# A nanobody against the helical face of a Mycobacteriales toxin

An aspartate projects from a helix of this Mycobacteriales toxin and, in the starting model, hydrogen-bonds directly to the backbone of the nanobody's CDR1. About two turns away sits a target lysine, with a hydrophobic patch beyond it. All structures and binding outcomes here are computed, not measured.

Target sequence: MTVSRYTVNITSTARKELAKIVRANAQLGKQLGSAIDALADNPRPHGCKKLQSVEGYRIRVREYRVLYTVSDAAITVQVFRVSKRGAAY

Starting nanobody: EVQLVESGGGLVQPGGSLRLSCAASGFTFNYLLMSWVRQAPGKGLEWVATIISVVGYPDYVDSVKGRFTISRDNAKKSLYLQMNSLRAEDTAVYYCAKLTLTRSGITIAYRGQGTLVTVSS

The two are predicted to dock like this:
Amino acid sequence: MTVSRYTVNITSTARKELAKIVRANAQLGKQLGSAIDALADNPRPHGCKKLQSVEGYRIRVREYRVLYTVSDAAITVQVFRVSKRGAAY
Amino acid sequence: EVQLVESGGGLVQPGGSLRLSCAASGFTFNYLLMSWVRQAPGKGLEWVATIISVVGYPDYVDSVKGRFTISRDNAKKSLYLQMNSLRAEDTAVYYCAKLTLTRSGITIAYRGQGTLVTVSS
Repeated sequence: MTVSRYTVNITSTARKELAKIVRANAQLGKQLGSAIDALADNPRPHGCKKLQSVEGYRIRVREYRVLYTVSDAAITVQVFRVSKRGAAY
Repeated sequence: EVQLVESGGGLVQPGGSLRLSCAASGFTFNYLLMSWVRQAPGKGLEWVATIISVVGYPDYVDSVKGRFTISRDNAKKSLYLQMNSLRAEDTAVYYCAKLTLTRSGITIAYRGQGTLVTVSS
């Protein structure tokens, strides 16, 4: 059976981070938005990785990471960070 | 299950205004990207506008900038397109849609049945 479609929530921190990216680069913002939307259909897509020091997962879009948690019991994804991947030092 | 229902189309004179509505059912309205596309008679689909809902950032095709406004009401789970200063070339069936951005381009993941806008004297 297919899994239920998840509700995707975005914390205030991640919302502010996404807003800055969108204002600087609308195309990248749309790419990030599309990737986050896809988590509703599949919260553990190919290429996601489990985070080591905190609960959750990350996916990558261009030079950015989307960090999120998944509750299968609540059928919910919560995006808590949208940040640049390992910037030079 | 995803359902999108457009309404608000009709016949209007050039220079007139219409407000299109799109009602979403299920969890479709949780998407960050929601869009309007249109299809003029005998033509292909044209992207019109997209809103990145959580940040309220709109983007438009050049031909409608300054005349059309995309907006979203989360409480009503509705997407809107306010169309002002309508021209004959705006005549089309308008669809609200969830688009998927891929490396190869844009595809429509979901859309409704559409609402007809006719701009004619």

Numbering is sequential along each chain, with no antibody scheme. Each variant edits the incumbent, the best nanobody so far.

## CDR1 against the helix

We begin with leucine 32 to lysine. The leucine lies against target Ile10, Gly33, Ile36 and Asp37, and its backbone hydrogen-bonds to that aspartate. The variant scores far below the starting design and has no reliable pose. Probably this largely nonpolar recess cannot compensate for burying a charge, even with an aspartate nearby.

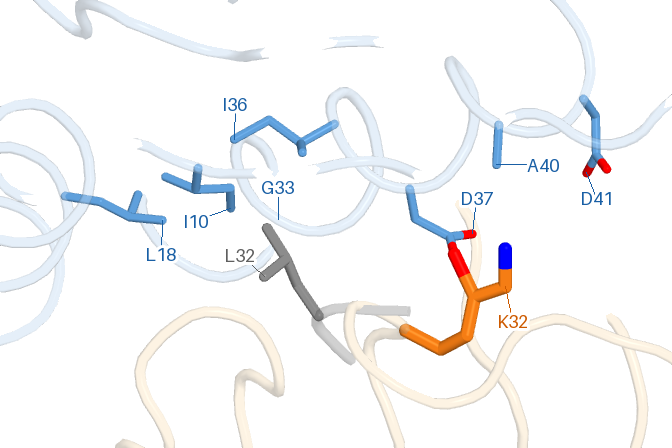
Leucine 32 to lysine, with the old side chain gray, the new one orange, and target residues including Ile10, Ile36 and Asp37 blue. Dashes in these pictures mark polar contacts in a single prediction; only those that persist from model to model count as bonds in the text.

Tyrosine 31 to phenylalanine removes the hydroxyl from a ring resting on target Asp37. It ranks about level, and the tyrosine stays. Phenylalanine only grazes the aspartate, suggesting that neither the hydroxyl nor close packing here matters much.

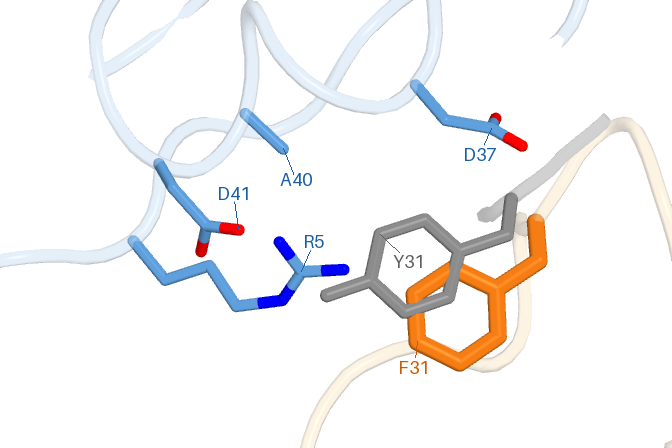
Tyrosine 31 to phenylalanine, near target Arg5, Asp37 and Asp41.

Leucine 33 to lysine changes a residue that covers target Lys30, Gly33 and Ser34 and bonds through its backbone to Asp37. The result ranks far lower, with no dependable placement on the toxin. A positive charge beside target Lys30 is a plausible cause.

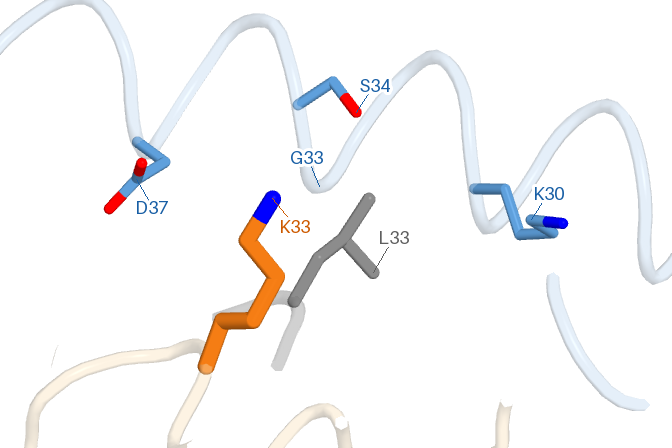
Leucine 33 to lysine, facing target Lys30, Gly33, Ser34 and Asp37.

## CDR2 and the base of CDR3

Valine 55 to isoleucine enlarges a side chain touching target Ala19 and Val22. It scores about the same and is not carried forward. Isoleucine also reaches target Arg15, but binder Leu32 loses its packing with target Asp37, as does binder Ile52 with target Lys30. Gain and loss may cancel.

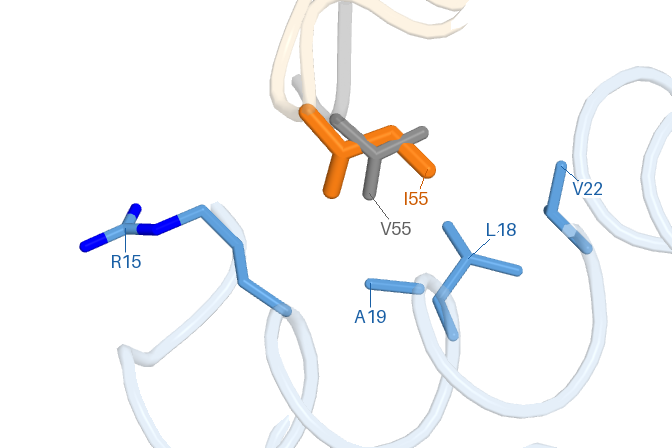
Valine 55 to isoleucine, among target Arg15, Leu18, Ala19 and Val22.

Threonine 50 to tryptophan comes with lysine 98 to tyrosine. The threonine skims target Lys30, while the lysine leans on target Asp37. Together the edits score below the incumbent and leave the pose uncertain. Either crowding by the indole or the loss of a positive charge near the aspartate could be responsible.

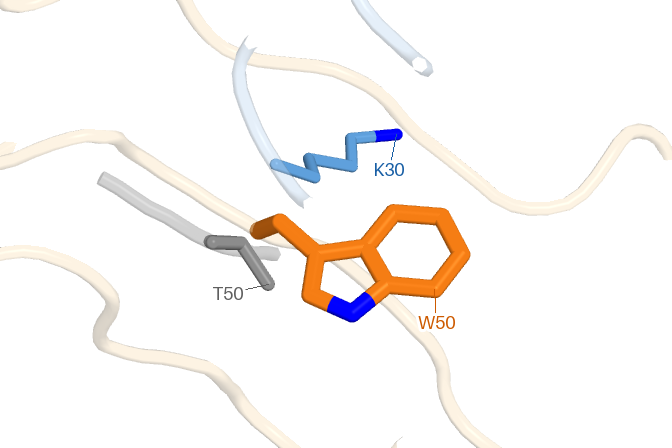
Threonine 50 to tryptophan, beside target Lys30.

Next, tyrosine 57 to phenylalanine is paired with threonine 100 to aspartate. The tyrosine sits on target Val22 and Ala26, and the threonine brushes target Ser34. This variant ranks higher and becomes the incumbent. Both new residues keep the old contacts, which therefore do not explain the gain. A less polar ring may suit the hydrophobic patch, but neither edit is tested alone.

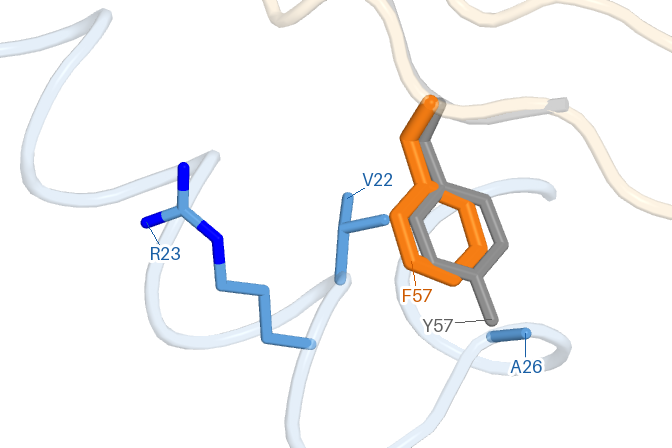
Tyrosine 57 to phenylalanine, over target Val22, Arg23 and Ala26.

## Around target Lys30 and Ser34

Aspartate 100 to threonine, a reversion at the fringe of target Ser34, accompanies leucine 101 to alanine. That leucine contacts target Lys30 and Ser34, with a backbone hydrogen bond to the serine. The pair is expected to be a weaker binder. Alanine keeps the hydrogen bond but gives up the packing, a likely cost, although the reversion may contribute.

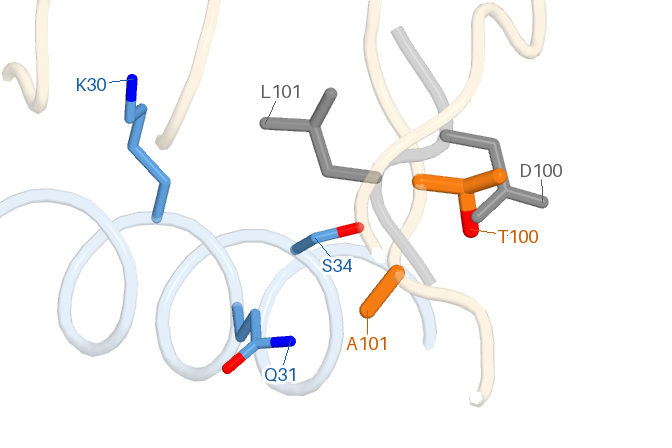
Leucine 101 to alanine and aspartate 100 to threonine, by target Lys30, Gln31 and Ser34.

Leucine 33 to arginine and isoleucine 52 to leucine both alter residues lying against target Lys30. The former also meets target Gly33, Ser34 and Asp37, the latter target Val22. The variant falls far below the incumbent, and its pose cannot be trusted. Arginine recalls the earlier lysine at this position, so I suspect the charge, without excluding the other edit.

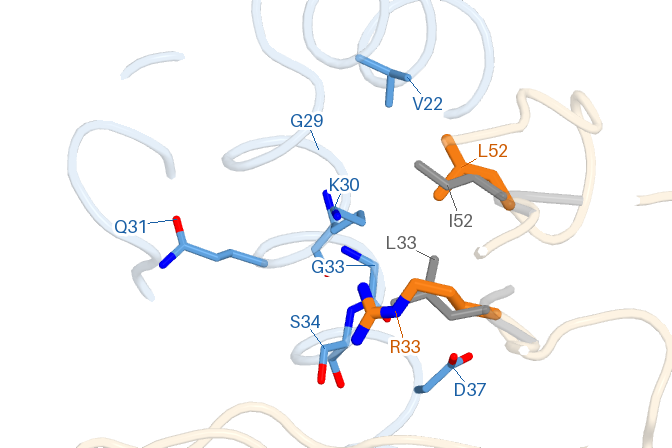
Leucine 33 to arginine and isoleucine 52 to leucine, overlaid on the earlier design's pose near target Val22, Lys30 and Asp37.

Isoleucine 52 to histidine and valine 54 to threonine change the CDR2 side chains that meet target Val22 and Lys30, and target Arg15, respectively. This combination ranks much lower. No convincing complex emerges, perhaps because both edits put polar groups where hydrocarbon had packed.

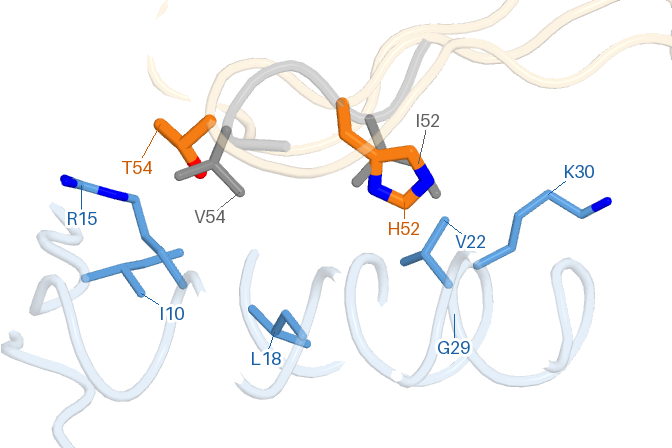
Isoleucine 52 to histidine and valine 54 to threonine, near target Arg15, Val22 and Lys30.

Leucine 101 to isoleucine moves the branch point of the side chain on target Lys30 and Ser34. It scores above the incumbent and is kept. Isoleucine retains the lysine contact and the backbone bond to the serine, though it no longer packs against the serine. Branching nearer the backbone might steady the loop, but the contacts show no obvious gain.

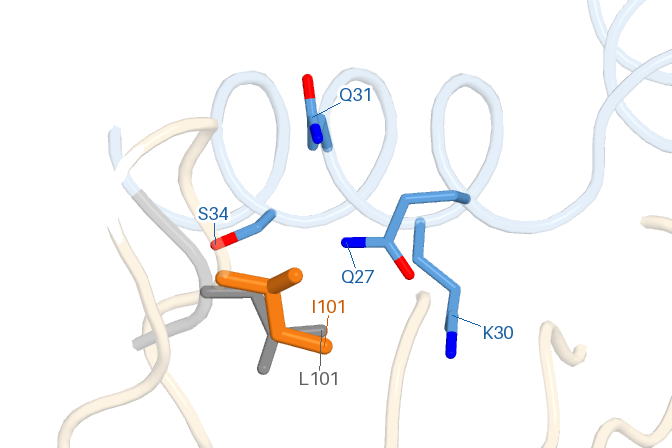
Leucine 101 to isoleucine, alongside target Gln27, Lys30, Gln31 and Ser34.

## CDR1 and its surroundings

Leucine 33 to glycine removes the side chain over target Lys30, Gly33 and Ser34, while phenylalanine 57 to lysine replaces the ring on target Val22. The prediction is a much weaker binder, with no settled pose. A more flexible CDR1 or a charge on the hydrophobic patch could account for it, and this variant cannot distinguish them.

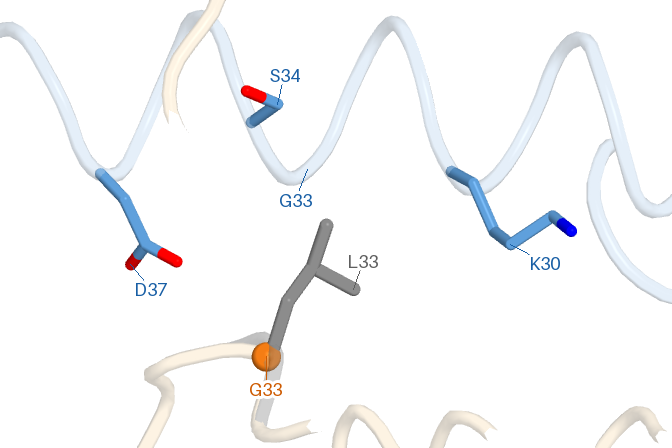
Leucine 33 to glycine, superimposed on the earlier design's pose beside target Lys30, Gly33, Ser34 and Asp37.

Asparagine 30 to aspartate adds a charge where the binder lightly touches target Thr7, Val8 and Asp37. It ranks lower. The aspartate forms a salt bridge with target Arg5, and binder Tyr31 gains packing there, but binder Tyr110 loses its hydrogen bond to that arginine. The new pairing may displace a more useful arrangement.

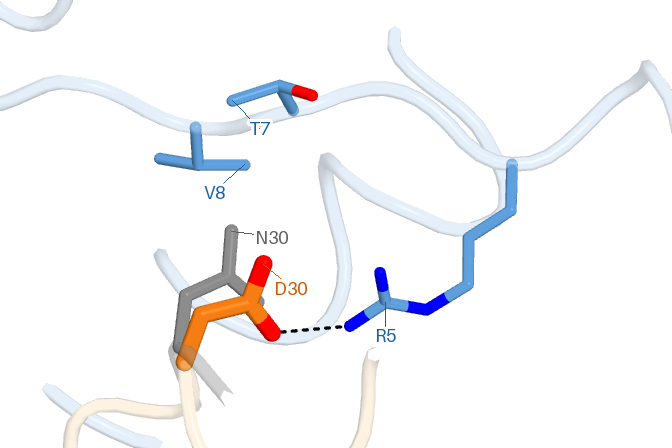
Asparagine 30 to aspartate, near target Arg5, Thr7 and Val8.

Leucine 33 to tryptophan puts a large ring in place of the side chain spanning target Lys30, Gly33 and Ser34. The variant scores far below the incumbent and finds no reliable docking position. The indole is probably too bulky to let the binder backbone approach target Asp37.

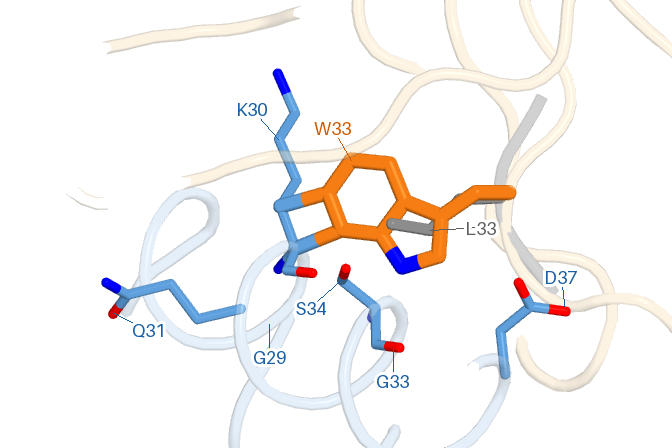
Leucine 33 to tryptophan, opposite target Lys30, Gly33, Ser34 and Asp37.

Leucine 33 to tyrosine, on that same stretch of helix, is combined with tyrosine 31 to serine. In this incumbent, binder Tyr31 hydrogen-bonds to target Arg5 and rests on target Asp37. The pair ranks far lower, its pose unresolved. Crowding would fit the tryptophan result, though removing the Tyr31 ring may also cost something.

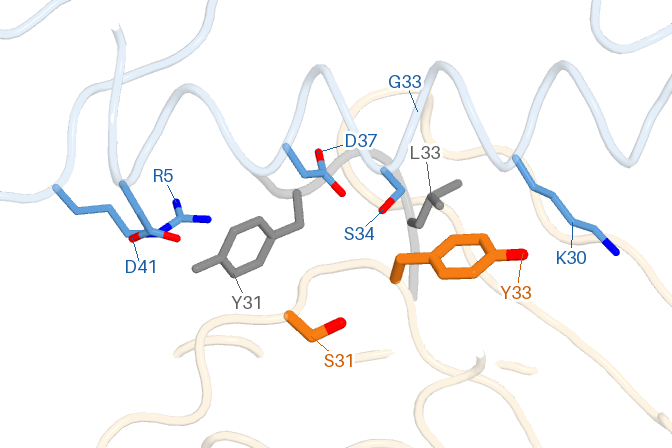
Leucine 33 to tyrosine and tyrosine 31 to serine, with target Arg5, Lys30 and Asp37.

## Along the helix from target Asp41 to Lys30

Proline 58 to alanine comes with aspartate 100 to tyrosine. The proline has no persistent target contact, and the aspartate only grazes target Ser34. This variant is expected to be a stronger binder, and both edits carry forward. The tyrosine lies on target Ala38 and hydrogen-bonds to target Asp41, while the alanine still makes no steady contact. Meanwhile binder Tyr31 loses its bond to target Arg5, and binder Ile52 and Val55 ease off target Val22. The tyrosine's reach is the likelier explanation, but replacing proline may also adjust CDR2.

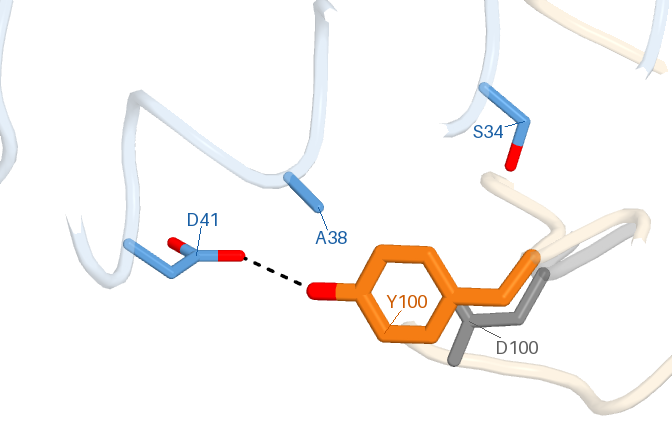
Aspartate 100 to tyrosine, beside target Ser34, Ala38 and Asp41.

Leucine 33 to serine is joined by isoleucine 52 to phenylalanine. Both old residues touch target Lys30, and the leucine also covers target Gly33 and bonds through its backbone to target Asp37. The variant scores far below the incumbent. Serine loses that bond and scarcely reaches the aspartate. Phenylalanine contacts target Val22, Gly29 and Lys30, while binder Val55 leaves target Leu18. The larger ring may shift the loops, though the serine could share the blame.

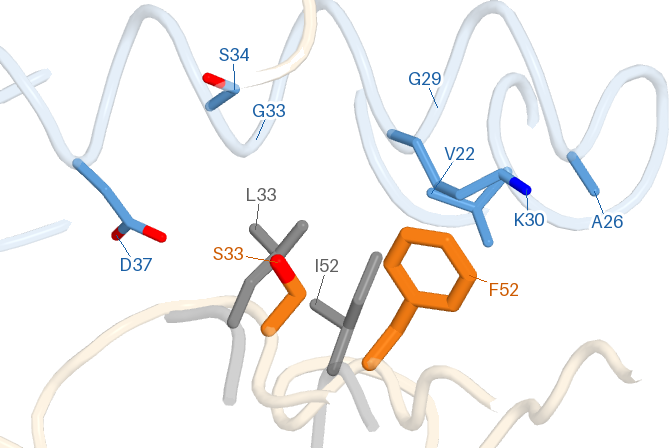
Isoleucine 52 to phenylalanine and leucine 33 to serine, near target Val22, Gly29, Lys30 and Asp37.

Leucine 33 to glycine returns, removing the side chain on target Lys30 and Gly33, now with threonine 102 to serine at a glancing contact with target Gln31. The ranking is essentially unchanged, so the incumbent stands. Glycine preserves the backbone bond to target Asp37, serine still skims the glutamine, and binder Val55 regains target Val22. The backbone bond thus appears more important than the leucine's packing. This also casts suspicion on the lysine at binder position 57 in the earlier glycine variant, although the backgrounds differ.

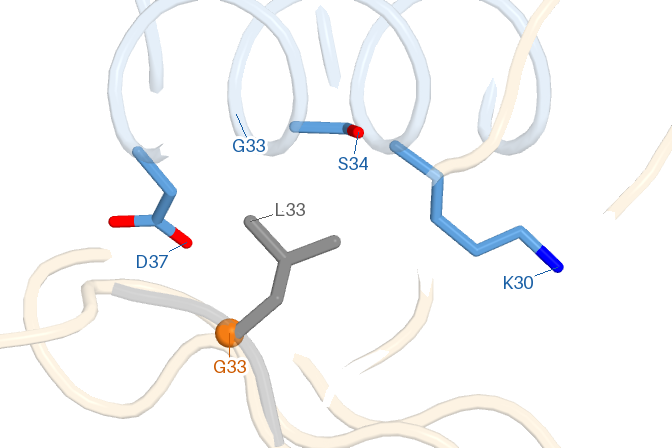
Leucine 33 to glycine, against target Lys30, Gly33, Ser34 and Asp37.

## The whole interface

The best design carries phenylalanine 57, alanine 58, tyrosine 100 and isoleucine 101. It ranks far higher than the start, and its interface is confidently predicted.

Final nanobody: EVQLVESGGGLVQPGGSLRLSCAASGFTFNYLLMSWVRQAPGKGLEWVATIISVVGFADYVDSVKGRFTISRDNAKKSLYLQMNSLRAEDTAVYYCAKLYITRSGITIAYRGQGTLVTVSS

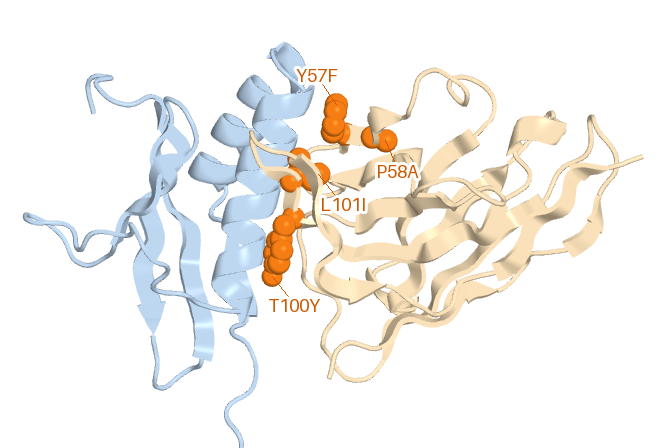
The final complex, with the target pale blue, the binder pale orange, and side chains that differ from the start as orange spheres.

The predictions favor a binder anchored on target Asp37, through backbone hydrogen bonds from binder positions 32 and 33 and a salt bridge from Lys98. Leucine suits position 32, against target Ile36. Position 33 takes leucine and, in one setting, glycine. Target Lys30 is surrounded by binder Leu33, Thr50, Ile52 and Ile101, its charge met by Asp59, and isoleucine is preferred to leucine at 101.

On one flank, the models favor nonpolar side chains at binder positions 54, 55 and 57, covering target Arg15, Leu18, Ala19, Val22 and Ala26. On the other, binder Tyr100 reaches target Ala38 and Asp41, and binder Tyr110 holds target Arg5.

The clearest things to avoid in the binder are lysine at 32 or 33, tryptophan at 33 and, less severely, aspartate at 30. Paired edits also argue, less firmly, against arginine or tyrosine at 33, rings at 50 or 52, and a positive charge at 57.